The target is cytoplasmic polyadenylation element-binding protein 1 from Strongyloidea.

Target sequence: MRDKPVQVRPWRLADMDFISNPRTLMDPRRTVFIGGVPRPTRASELAECLQRLYGPVCYVGIDIDPELKYPKGAARVSFVTTQAFIAAINGRFVHVHHGESQKRVEIKPYVMDEQMCDHCEGKQCSSRYAPYFCGDVDCLQYYCESCWDRIHYRPGSRRSEHRPLVRMGDQTKVLPRPPHHCSRTTRNFGGSSQTRHFSASLSI

Starting binder sequence: EPPEIIVKDGNIFINTPKVNIMIDIDKVDKSFSGLLSENGKPVKDLKIKYDPETGELKVTLKYEDGEKEVTAEEFVEIVLELLQ

All structures and binding outcomes described here are computed predictions, not measurements.

The first mutant, N15Q with K47Y, is predicted to bind about as well as the starting design. On binder strand 2, Asn15 hydrogen-bonds to the backbone of target Leu68, and the longer Gln15 also reaches that of Glu67. Position 47, on strand 5, makes no steady contact with either side chain. Other contacts are traded, including the loss of a salt bridge from binder Glu4 to target Lys69. The starting design remains the baseline.

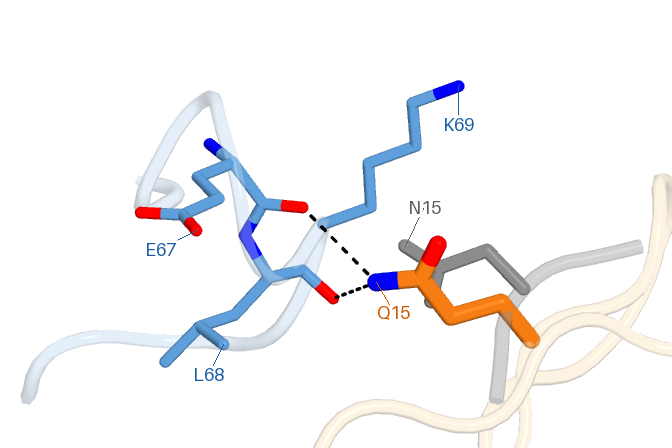
N15Q beside target Glu67, Leu68 and Lys69, with the old side chain in gray, the new one in orange and target residues in blue. The close-ups each come from a single predicted structure, whose polar contacts are dashed; the text goes by what most predictions agree on, which may be fewer bonds.

M22F is expected to reduce affinity. Met22, on binder strand 3, pairs through its backbone with target Arg9 and lays its side chain against Arg9 and Tyr70. With Phe22 the complex cannot be modelled reliably. A rigid ring may fit this site less well than flexible methionine.

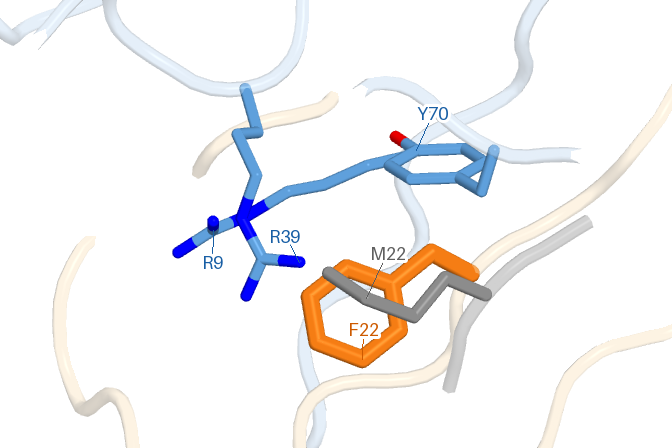
M22F with target Arg9, Arg39 and Tyr70.

Combining P17F, I21K and I23L gives a binder expected to be much weaker. In the baseline, loop residue Pro17 has no stable contact, while Ile21 and Ile23 on strand 3 rest against target Pro10 and Val6, respectively. The mutant has no dependable pose. Placing a charged lysine against nonpolar Pro10 is a plausible cause, but the mutations are not tested separately.

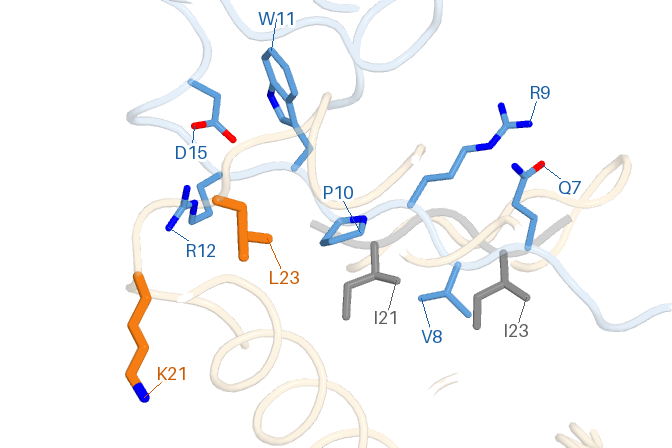
I21K and I23L laid onto the earlier design's pose, with target Gln7 through Arg12 and Asp15.

The N20V, L83M mutant is predicted to bind better. On binder strand 3, Val20 keeps the backbone pairing of Asn20 with target Trp11, and exchanges a hydrogen bond to the Lys69 backbone for nonpolar contact with Lys69 and Tyr70. Valine favors β-strands and suits an aromatic ring and the aliphatic stem of a lysine. In the helix, Met83 touches target Pro10 and Arg12 just as Leu83 does, and binder Lys18 gains a backbone bond to target Leu13. The contacts suggest a larger role for N20V, although it is not isolated. Both mutations enter the baseline.

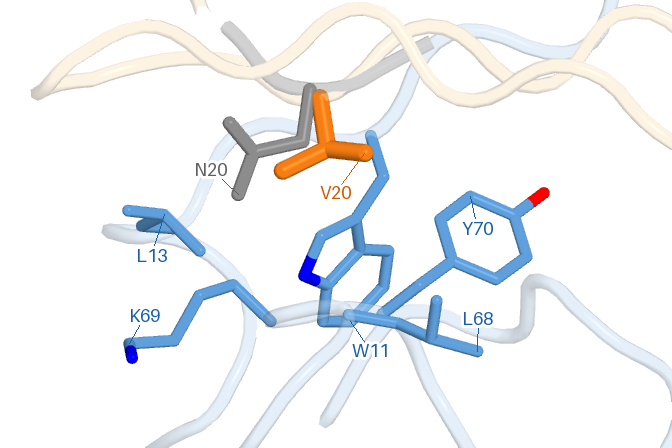
N20V among target Trp11, Leu13, Leu68, Lys69 and Tyr70.

With I23E, S33Q and Q84Y, the design is predicted to bind far worse. The original residues only graze the target: Ile23 at Val6 and Gln7, Ser33 on strand 4 at Pro5, and terminal Gln84 at Arg12. Such light contacts do not explain why the mutant loses a reliable pose. Glutamate in place of a hydrophobic strand residue could disturb the binder's own sheet.

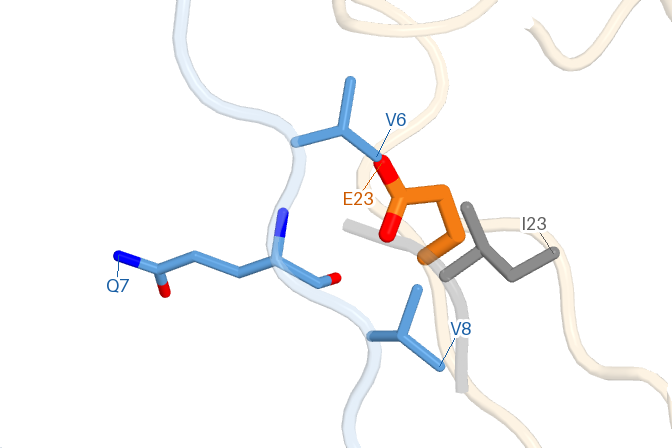
I23E near target Val6, Gln7 and Val8.

E38Y alone is expected to enhance affinity greatly. Glu38, on binder strand 4, has no persistent contact, whereas Tyr38 lies against target Pro10. Aromatic rings pair well with proline, and this one probably covers nonpolar surface that a carboxylate cannot. The effect spreads, as binder Leu35 forms backbone hydrogen bonds with target Lys4 and Val6, and binder Lys8 gains a salt bridge to target Asp65. Strand 4 thus pairs with the target's N-terminal segment, at the cost of contacts from binder Val19 and Phe75. E38Y is carried forward.

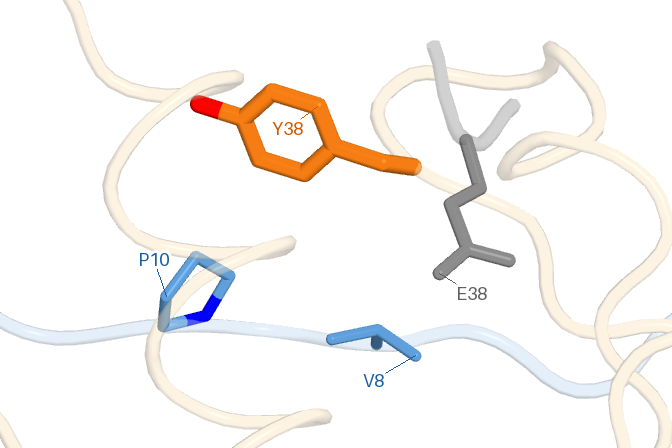
E38Y with target Val8 and Pro10, the old binder laid onto the new pose.

Introducing I25K and D45K yields what is expected to be a weaker binder. Loop residue Ile25 only brushes target Val6, and Lys25 sits more firmly against it; position 45, on strand 5, stays unengaged. However, binder Leu35 and Ser37 lose backbone bonds to target Lys4 and Val6, respectively, and binder Asp26 loses its salt bridge to Lys4. The added positive charge may unsettle the target segment around that lysine. Neither mutation is kept.

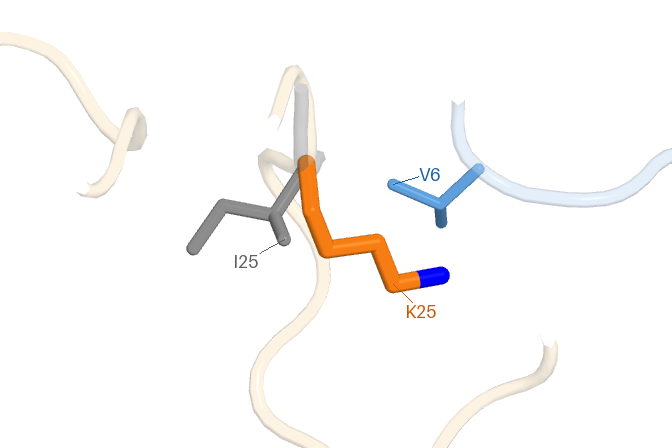
I25K next to target Val6.

M22F, now made on the baseline containing Tyr38, is again predicted to bind worse. This time the complex is defined, and Phe22 reproduces the contacts of Met22 with target Arg9 and Tyr70. The losses lie elsewhere, in the bonds from binder Lys8 to target Asp65 and from binder Leu35 to target Lys4. The bulkier ring may nudge the partners out of alignment.

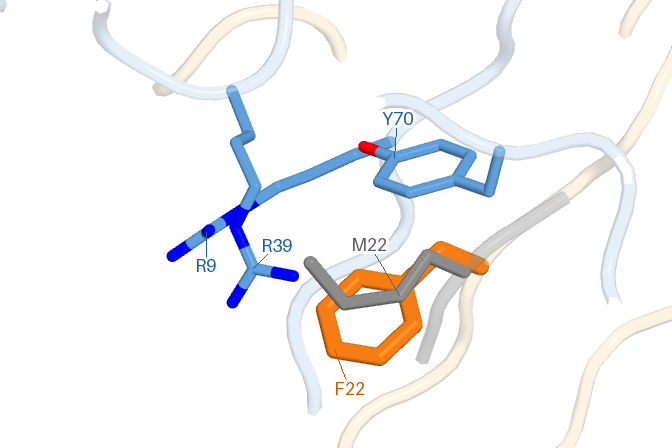
M22F in the Tyr38 design, with target Arg9, Arg39 and Tyr70.

V20I together with M22I is expected to reduce affinity sharply. Binder Val20 and Met22 pair with target Trp11 and Arg9, and both side chains meet Tyr70. With isoleucine at both positions, no trustworthy pose emerges. As the replacements are also hydrophobic, shape probably matters here, though either mutation could be responsible.

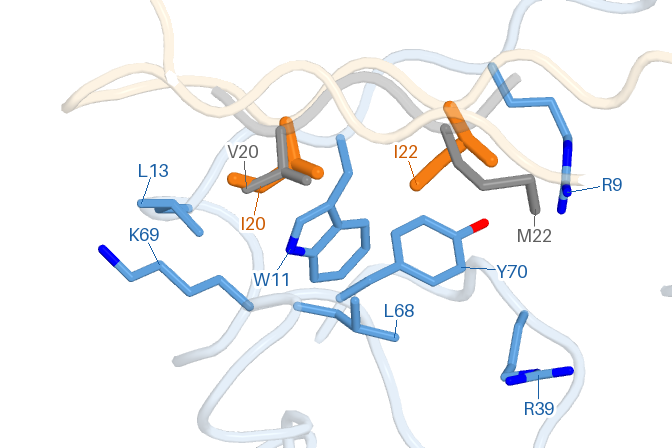
V20I and M22I with target Arg9, Trp11, Leu13, Arg39, Leu68, Lys69 and Tyr70.

The P17G, K47Y mutant is predicted to bind worse. Proline and glycine at binder position 17 both skim target Leu13. In this baseline, however, Lys47 forms a salt bridge with target Asp3, which tyrosine cannot replace. Hydrogen bonds from binder Asn15 to target Leu68 and from binder Leu35 to target Lys4 also disappear. K47Y may cost more than in the first mutant, where there is no bridge to lose, but glycine could also loosen the loop.

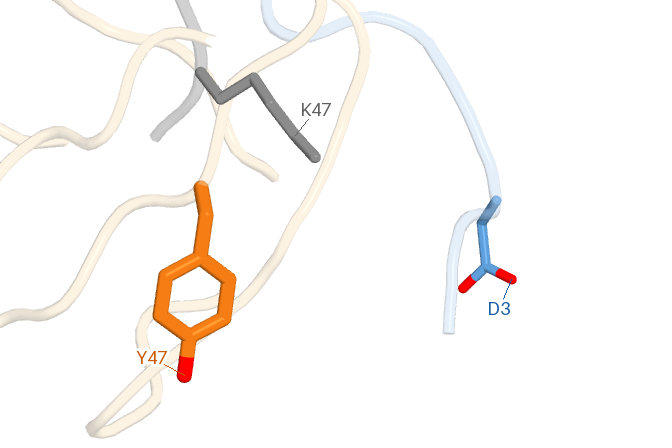
K47Y near target Asp3.

N15Q, D45K and L46V together are expected to enhance affinity. Gln15 again extends the hydrogen bonding of Asn15 from the backbone of target Leu68 to that of Glu67. On strand 5, where Asp45 and Leu46 have no steady contacts, Lys45 forms a salt bridge with target Asp3 and Val46 meets target Val6, matching charge to opposite charge and hydrocarbon to hydrocarbon. Binder Ser37 and Gly40 also gain contacts with target Gln7. N15Q and D45K each appear earlier in mutants with no predicted gain, so the benefit may depend on context. All three join the baseline.

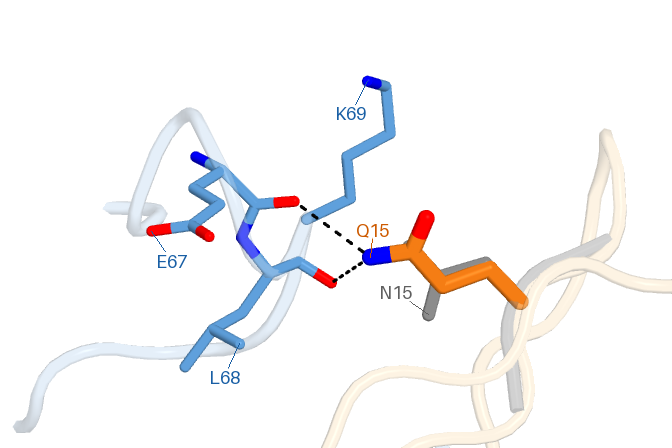
N15Q with target Glu67, Leu68 and Lys69.

A mutant carrying K18R, I21Y and L35W is predicted to bind much worse. Arg18 loses the backbone bond of Lys18 to target Leu13 and stays only loosely near Trp11 through Leu13. Tyr21 adds target Val8 to the Pro10 contact of Ile21, while Trp35 leans on target Pro5 and gives up the backbone pairing of Leu35 with Lys4 and Val6. Binder Asp24 also unpairs from target Gln7. The new side-chain contacts apparently cannot offset the disrupted strand pairing.

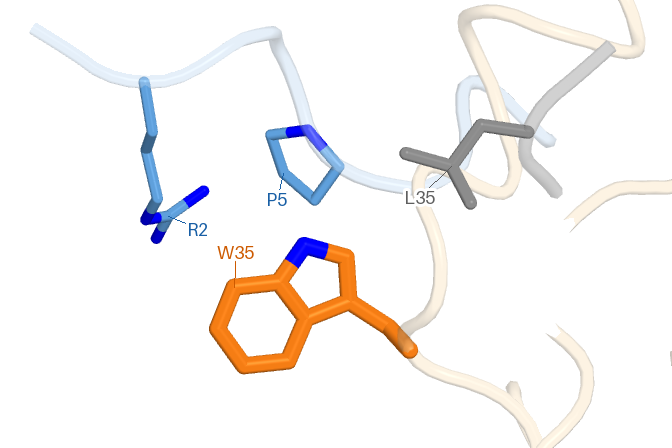
L35W with target Arg2 and Pro5, the old binder laid onto the new pose.

S37A with L80W is expected to make a weaker binder. Ser37, on strand 4, hydrogen-bonds through its backbone to target Val6, Gln7 and Val8, whereas Ala37 makes only glancing contact. Alanine's lower preference for strands may contribute, since the lost bonds do not use the serine hydroxyl. In the helix, Trp80 engages target Arg12 more fully than Leu80, evidently without compensating.

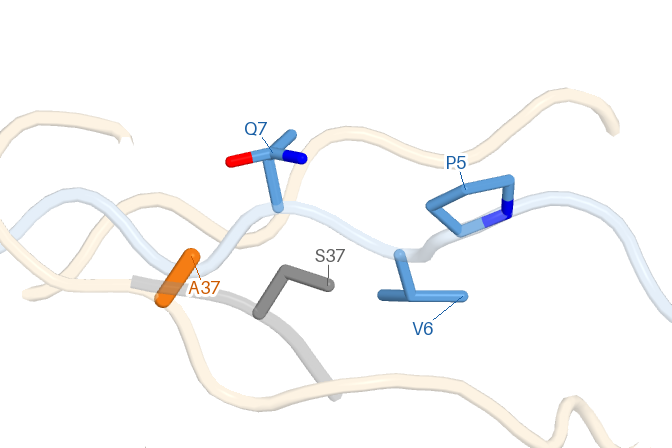
S37A alongside target Pro5, Val6 and Gln7.

The single mutation Y38Q is predicted to reduce affinity. Binder Tyr38 covers target Val8 and Pro10 in this baseline, and Gln38 holds neither. The bridge from binder Lys8 to target Asp65 is lost as well. Neutral glutamine, like glutamate, falls short of tyrosine, suggesting that the ring itself matters beyond the removal of a negative charge.

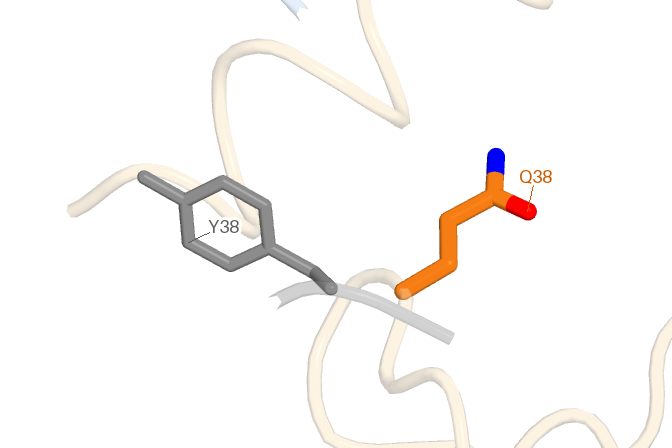
Y38Q with the old binder laid onto the new pose and no target residue close enough to be drawn.

F13Y leaves predicted affinity essentially unchanged. On binder strand 2, either ring rests against target Leu68 and Tyr70, and tyrosine adds a hydrogen bond to target Arg39. That bond may merely replace interactions with water. The baseline keeps Phe13.

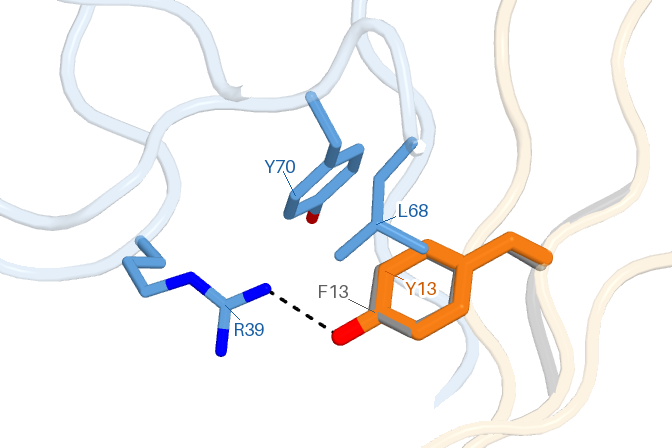
F13Y with target Arg39, Leu68 and Tyr70.

The L35F, V46A mutant is expected to bind about as well as the baseline. Phe35 retains the backbone pairing of Leu35 with target Val6 but not Lys4. Ala46 no longer reaches Val6 as Val46 does, although binder Leu36 picks up that contact. The bridge from binder Lys45 to target Asp3 also goes, so these peripheral contacts seem individually dispensable. The mutations are not retained.

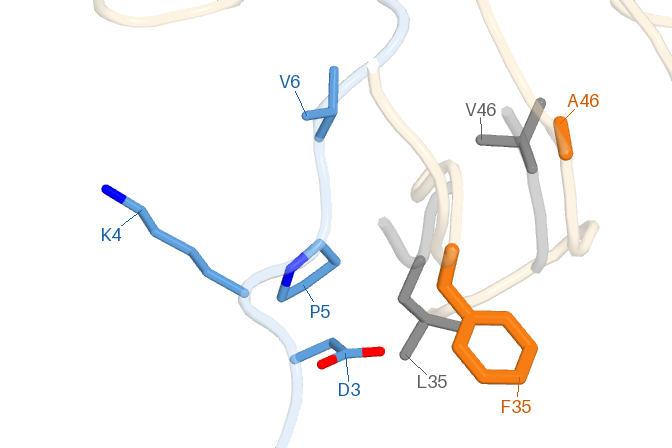
L35F and V46A near target Asp3, Lys4, Pro5 and Val6.

The best design overall carries N15Q, N20V, E38Y, D45K, L46V and L83M. It has a confidently modelled interface and is predicted to bind far better than the starting design.

Final binder sequence: EPPEIIVKDGNIFIQTPKVVIMIDIDKVDKSFSGLLSYNGKPVKKVKIKYDPETGELKVTLKYEDGEKEVTAEEFVEIVLELMQ

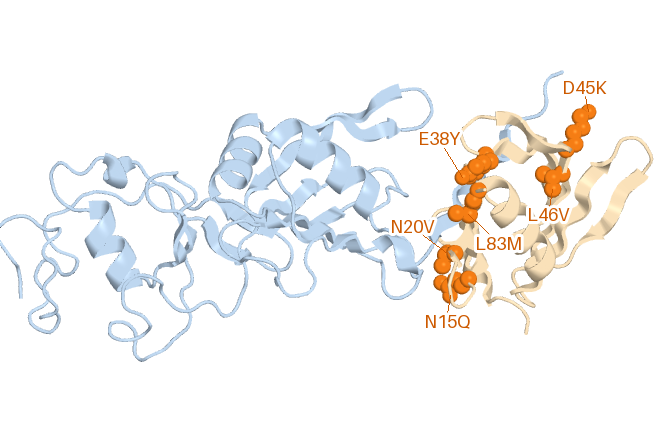
The final complex, with the target in pale blue, the binder in pale orange and side chains that differ from the start as orange spheres.

The predictions favor a binder that holds the target's N-terminal segment between two strands. Binder positions 18, 20, 22 and 24 pair with target Leu13, Trp11, Arg9 and Gln7, while Leu35 and Ser37 pair with Lys4, Val6 and Val8. Target Val8 and Pro10 call for nonpolar cover, with an aromatic ring at binder position 38 the best-supported gain, alongside Ile21, Phe75, Val79 and Met83. Around target Leu68 through Tyr70, the models favor compact valine at binder position 20 and flexible methionine at 22, and accept phenylalanine or tyrosine at 13. Binder Gln15 and the salt bridges from Lys8 and Lys45 to target Asp65 and Asp3 appear to play supporting roles.

The predictions disfavor phenylalanine at binder position 22 and glutamate or glutamine at 38. With less certainty, because the mutations come in groups, they also argue against charges at 21, 23 and 25, isoleucine at both 20 and 22, tryptophan at 35 and alanine at 37. Extra side-chain contact brings no predicted benefit in the mutants that gain it at the expense of backbone pairing.